Q: What is the target, and where is the site?

A: It is an inclusion body protein from an unclassified Janthinobacterium, possibly just one domain. The site consists of strands and nearby loops, mixing nonpolar and charged side chains. All structures and outcomes here are computed predictions, judged at the interface rather than measured.

Q: The target sequence is: MTHPISLTPPAQALLHLSFDADQHGSALDHYFTPVSSTTPVPEPVEGVHTASLYFAPGEQLLVRISASGATTGTNAFDSFQVIDCVIITRPQVIQRGRGLDTLYSPPSPFLQAVGSCYPMALDFYASVNPLKPGGERVVNQTWKGSLDVGVSPGIWDFSMVVTVRITRGVGAVSEVRVFWFDPEMEVGSTGTLK

The starting minibinder is: MSDEERFAEAVRPLFPDDRLYRAARRLVRRQRAKVDDPREAFLVVLGGFRAFFRFFGLDLERYDRLQDRAWREFLRRHR

Co-folded model of the target and the binder:
């Protein structure tokens, strides 16, 4: 029998970003989930693919942004669109003095990003969750691209600056908001990449 | 000088070096260019700079005082 050994596809994680359309603060909620139910889920340990702490080189990060809001009243939530999104990163190696030279290209945890700031292509598709009686309207913007985790090990701060237009009252009112979040991530810490 | 450019110059001394300031300016100008309404554009500029201050651990208290002053002046000029 001469079956070739199949390479498994790279592991994928989905970054969920969410906000309430009426929230006052600009911080997004965030969390990560594995994408494939047929892929073994690593045990949750420090530096291993848990709640945003660890990513192996070659993993892919997918992005989904969701907004929720009330369906009734004069402030009824209609939808939102991402009008700009920028990935920002920095190494955590020098916390007190903040080694600013490390903010220069090429250090990045992702292959697609060069330097500290990388504008994402605005290639999102929208979907709306089925509305449950008495529930909130949930609109999703799923990015069609991916971020490929590179081979530069270390602890990185990672965020996105997300600018959206929110519409309400059947499109009668709109506003622009700028959101962000504060995650930590680790790429291939010592001893976790054989 | 536009309100946005005036604010960008006022915030410049709060950045620890020019490379970070220029990165923030590039991001903010990109975001501003996608918004036609002058009021919304100014809010985008304020929000974009604030995201940089938060993420890079810059002096957010000084930034917020400068932002609040600039916003009040903007509102006064554009009643």
């Amino acid at each position: 029998m001469t079956h070739p050994i199949s390479l498994t596809p790279p592991a994928q994680a989905l970054l969920h970003l969410s906000f309430d359309a009426d929230q006052h603060g600009s911080a997004l909620d965030h969390y990560f989930t594995p994408v494939s139910s047929t892929t073994p889920v690593p045990e949750p340990v420090e530096g291993v693919h848990t709640a945003s702490l660890y990513f192996a080189p070659g993993e892919q990060l997918l992005v989904r942004i969701s907004a929720s809001g009330a369906t009734t009243g004069t402030n009824a939530f209609d939808s939102f669109q991402v009008i700009d999104c920028v990935i920002i990163t920095r190494p955590q190696v020098i916390q007190r003095g903040r080694g600013l030279d490390t903010l220069y290209s090429p250090p990045s945890p992702f292959l697609q990003a060069v330097g500290s700031c990388y504008p994402m292509a605005l290639d999102f598709y929208a979907s709306v969750n089925p509305l449950k009686p008495g529930g909130e309207r949930v609109v999703n913007q799923t990015w069609k691209g991916s971020l490929d985790v590179g081979v530069s090990p270390g602890i990185w701060d990672f965020s996105m600056v997300v600018t959206v237009r929110i519409t309400r009252g059947v499109g009668a009112v709109s506003e622009v908001r700028v959101f962000w979040f504060d995650p930590e991530m680790e790429v291939g810490s010592t001893g976790t990449l054989k | 000088m536009s309100d946005e450019e005036r604010f960008a110059e006022a915030v410049r001394p709060l950045f620890p070096d020019d490379r970070l300031y220029r990165a923030a300016r590039r991001l903010v100008r990109r975001q501003r260019a996608k918004v036609d309404d002058p009021r919304e554009a100014f809010l985008v500029v304020l929000g974009g700079f604030r995201a940089f201050f938060r993420f890079f651990g810059l002096d957010l208290e000084r930034y917020d005082r400068l932002q609040d002053r600039a916003w009040r002046e903007f509102l006064r000029r554009h009643r």

How do they meet?

A: Mainly through the binder's second and third helices. The binder has 79 residues, so every higher number here belongs to the target.

Q: What does the first trial, E40S/F55E in helix 3, do?

A: It ranks far worse, with no reliable placement on the target. E40 had formed a salt bridge with R165, while F55 nestled against I88, T89, R90, D157, F158 and S159. Losing either the charge pair or the ring could be responsible.

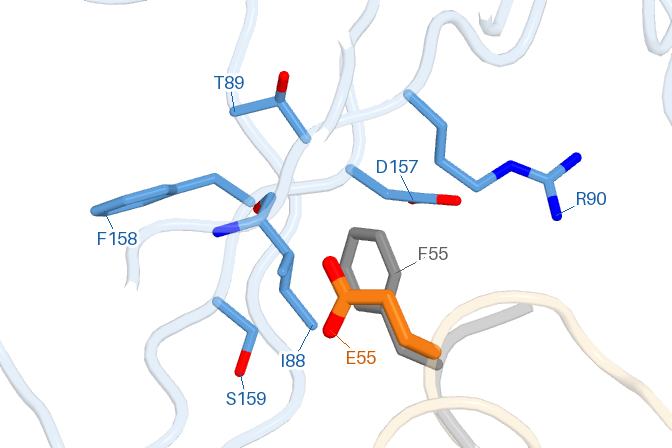
F55E overlaid on the earlier pose near I88, R90 and F158, with the old side chain gray, the new orange and target residues blue. In every panel, a dashed line is a polar contact in that particular model; the description keeps to bonds found in a majority of the models.

Q: What about K34L/R54F/F56Y?

A: This is expected to hurt badly. In helix 2, L34 loses lysine's salt bridge to D84 and its contact with L122. F54 still meets W180, and Y56 hydrogen-bonds to T89's backbone, but these apparently cannot compensate.

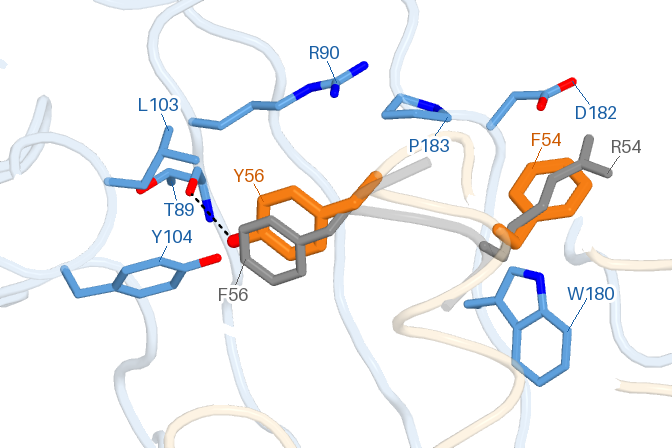
F56Y and R54F near T89, R90, W180 and D182.

Q: And E40D/R54W/F56Y?

A: It ranks far worse. D40 keeps the R165 salt bridge, W54 stays against W180, and Y56 against R90. These contacts leave the drop unexplained.

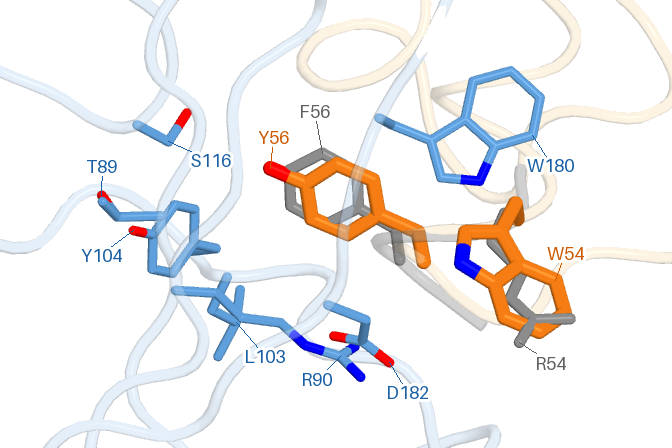
F56Y and R54W near R90, W180 and D182.

Q: How does A23E/R50H fare?

A: It ranks better and becomes the best design so far. In helix 2, E23 only grazes C117, as alanine did. In helix 3, H50 brushes W180, where arginine had no steady partner. Binder D17 gains contact with Y104, while P16 leaves L100. Such small shifts single out neither change.

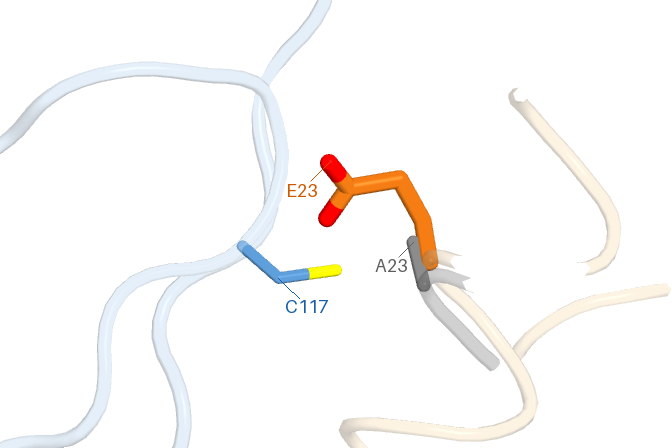
A23E beside C117.

Q: Building on that, K34H/H50P?

A: The pair is expected to hurt considerably. H34 trades the D84 salt bridge for contact with I83, and Q31 loses its hydrogen bond to T163. P50 still brushes W180, but proline may also strain the helix.

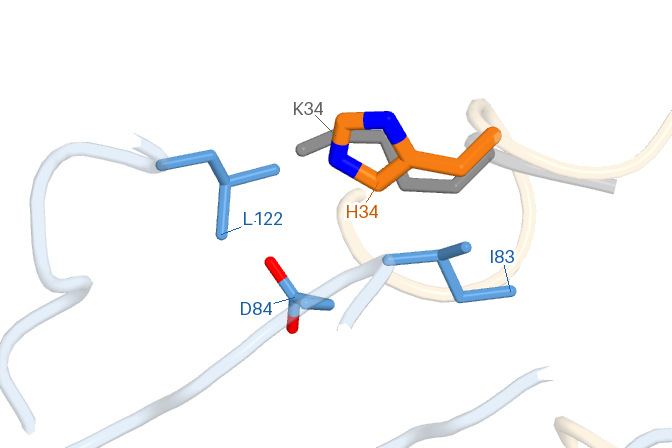
K34H near I83, D84 and L122.

Q: What happens with G47P/F56Y?

A: The design ranks far worse, although P47 sits more fully against V178 than glycine did and Y56 retains R90. Proline lacks the backbone hydrogen that a helix needs, so distortion of helix 3 is a plausible cause.

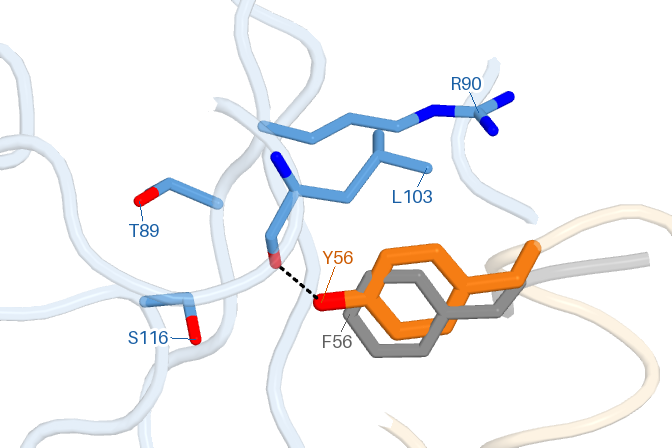
F56Y near T89, R90 and L103.

Q: And L27Y/R54H/F56Y?

A: These rank far below the best design so far. Y27 spreads from V86 to C117 and V161, but neighboring R30 loses its snug fit against D84 and P119. H54 keeps W180 yet gives up the salt bridge that R54 makes with D182 in the best design so far. Crowding or lost charge could explain it.

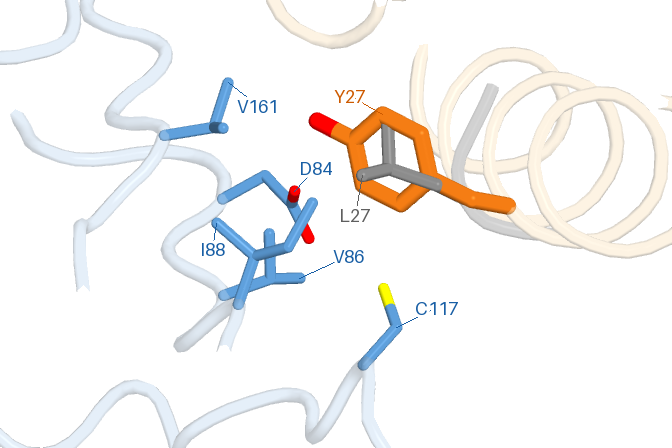
L27Y near V86, C117 and V161.

Q: What does Q31Y/F52L do?

A: It is expected to hurt greatly. In helix 2, Y31 rests on V86 and V161, abandoning glutamine's contact with D84 and hydrogen bond to T163. In helix 3, L52 loses C117 and only skims I88. Nonpolar contact may be a poor substitute for that hydrogen bond.

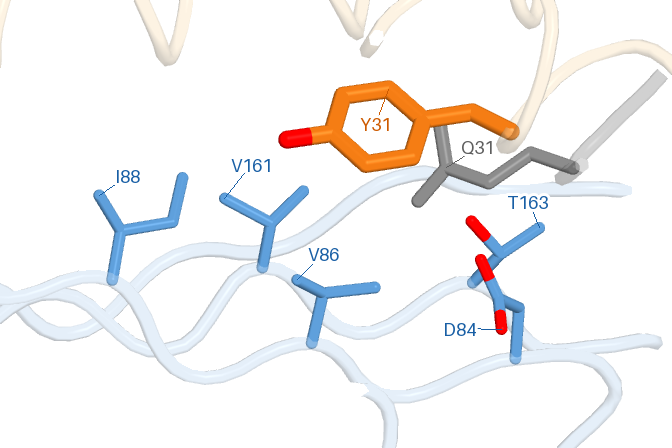
Q31Y near D84, V86, V161 and T163.

Q: How about V44L/A51Y in helix 3?

A: It ranks far worse, and the binder's position becomes uncertain. V44 had fitted against V176 and V178, and A51 against V161 and W180. Larger side chains probably hold the helix away from these nonpolar surfaces.

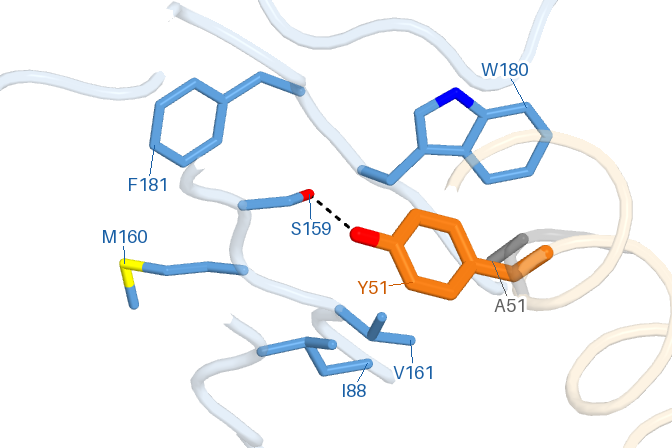
A51Y near I88, V161 and W180.

Q: And L27E/V44E?

A: Much worse in rank, with no dependable binding arrangement. L27 had covered V86, and V44 the pair V176 and V178. Valines offer a carboxylate no partner, so burying charge there is likely costly.

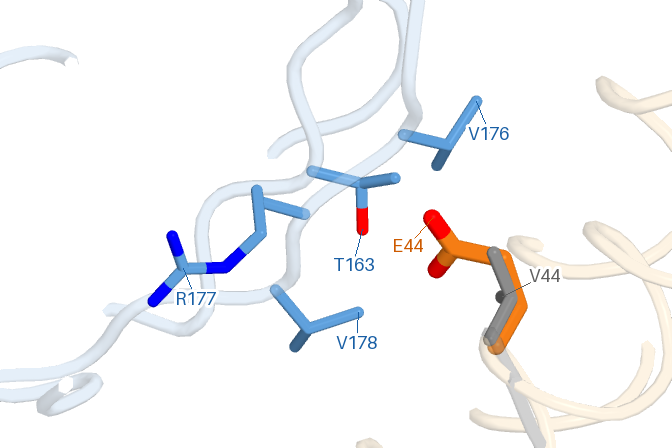
V44E overlaid on the earlier pose near V176 and V178.

Q: What comes of E40A/F52V?

A: A large drop in rank. A40 still touches V176 but cannot pair with R165, and V52 has no steady contact where phenylalanine reached C117. V44 also slips off V176. Both shorter side chains seem to give up useful reach.

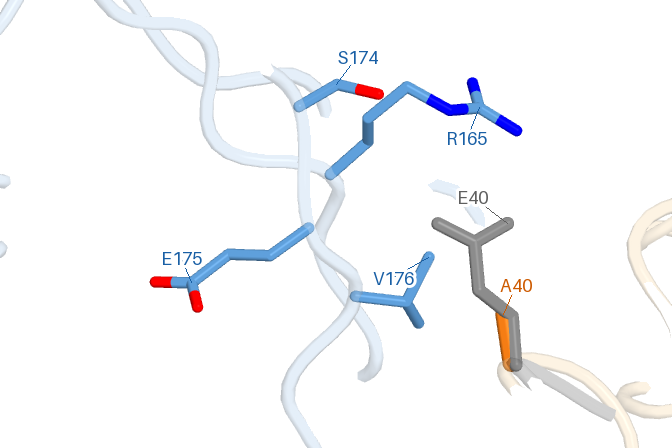
E40A near R165 and V176.

Q: What about E23D/K34R/F55H?

A: It ranks far worse and yields no trustworthy complex. E23 had only grazed C117, and arginine preserves the charge that K34 offered D84. Suspicion therefore falls on the smaller, more polar ring at 55, in the patch around I88 and F158, though that change is not isolated.

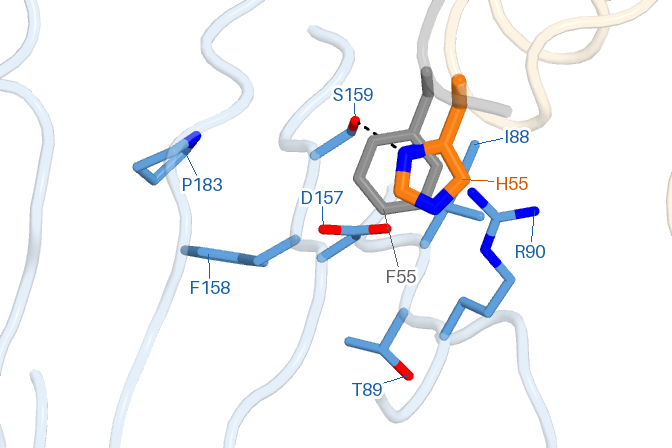
F55H near I88, R90, F158 and P183.

Q: And Q31K/F53I/F56Y?

A: This is expected to help, and it becomes the best design so far. K31 keeps the T163 hydrogen bond, adding a salt bridge to D84 and a hydrogen bond to V161's backbone. Position 53 has no steady contact before or after, and Y56 stays on R90. Lysine's charged tip is the likeliest contributor, though the changes come together. Evidently F56Y alone need not explain the earlier losses.

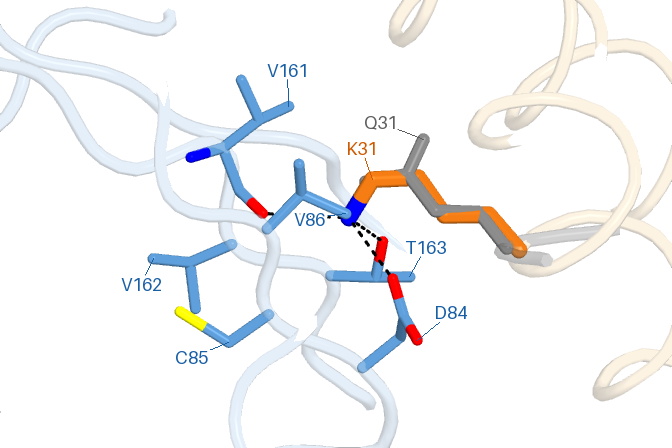
Q31K near D84, V161 and T163.

Q: From there, what does R22Q/K31R do in helix 2?

A: It ranks far worse, leaving the docking unresolved. R22 had no steady target partner, which points toward position 31. Arginine's broad, flat tip may not fit where lysine joined D84, V161 and T163.

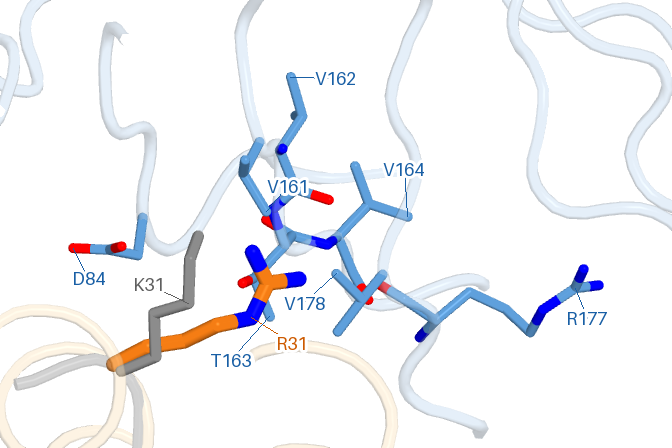
K31R overlaid on the earlier pose near D84, V161 and T163.

Q: How does H50D/F55Y do?

A: It is expected to hurt severely, and no convincing placement emerges. H50 had leaned on W180, and aspartate removes that ring. Tyrosine adds a hydroxyl that may not fit F55's close surroundings near I88 and F158.

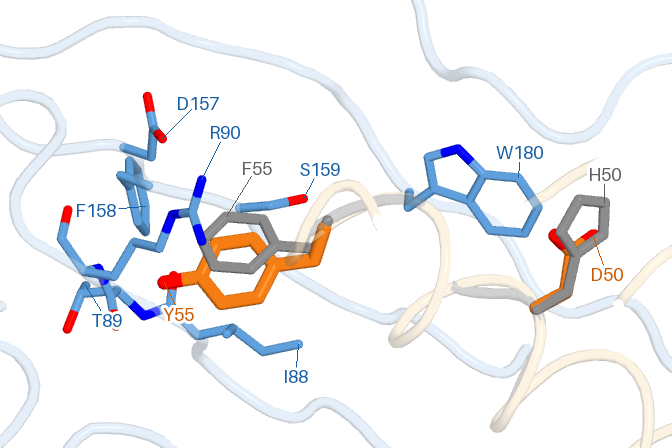
F55Y and H50D overlaid on the earlier pose near I88, F158 and W180.

Q: And K34N/A51E/Y56E?

A: The ranking falls sharply, with no settled position for the binder. Asparagine cannot supply K34's salt bridge to D84, E51 puts charge where alanine met V161 and W180, and E56 removes the ring against R90. Any could contribute.

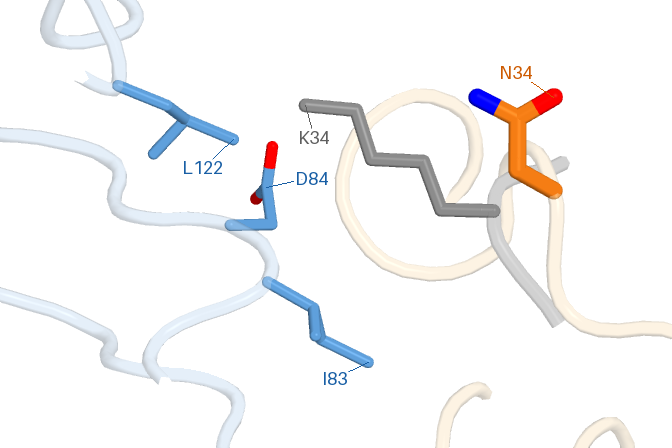
K34N overlaid on the earlier pose near I83, D84 and L122.

Q: What about L20F/F55H?

A: It ranks far worse, without a reliable complex. L20, in helix 2, had no steady target contact, whereas F55 filled the patch around I88, R90 and F158. Histidine is again the likelier problem, although F20 could disturb the binder's fold.

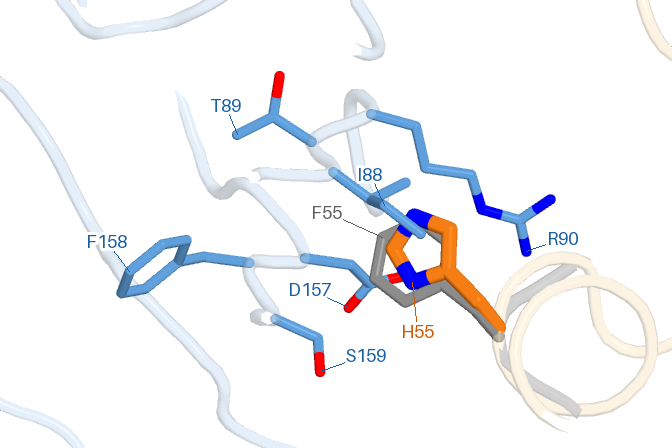
F55H overlaid on the earlier pose near I88, R90 and F158.

Q: Which design is best overall?

A: The one carrying A23E/Q31K/R50H/F53I/F56Y. It ranks far better than the start and has a confidently predicted interface, in which E23 also hydrogen-bonds to S116.

Its sequence is: MSDEERFAEAVRPLFPDDRLYREARRLVRRKRAKVDDPREAFLVVLGGFHAFIRFYGLDLERYDRLQDRAWREFLRRHR

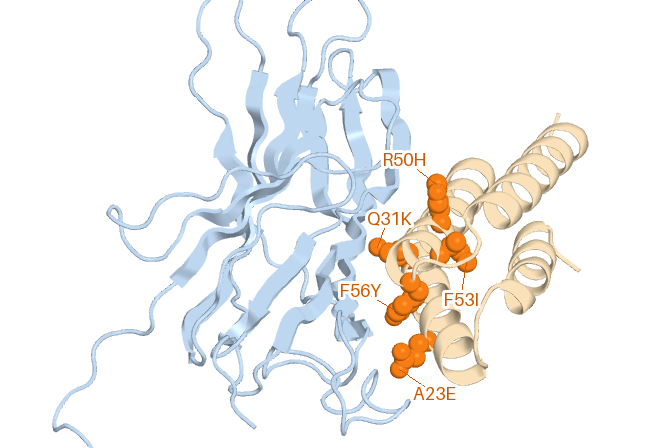
The final complex, with the target pale blue, the binder pale orange and side chains differing from the start as orange spheres.

Q: What does this target want from a binder?

A: The predictions favor positive charge from helix 2 around D84, supplied by R30, K31 and K34, with lysine at 31 also reaching T163 and V161's backbone. In helix 3, they favor an acid at 40 facing R165, and arginine at 54 beside W180 and D182.

The nonpolar surface suits L27 against V86, compact V44 against V176, and small A51 against V161 and W180. It also suits rings: H50 on W180, F52 on I88, Y56 on R90 and especially F55, since every variant replacing it loses a reliable placement.

Changes come in groups, so individual preferences are inferences. Still, the predictions argue against prolines in helix 3, charge at 27, 44 or 51, extra bulk at those positions, and lost salt bridges. Even similar residues, such as arginine at 31 or tyrosine at 55, appear risky.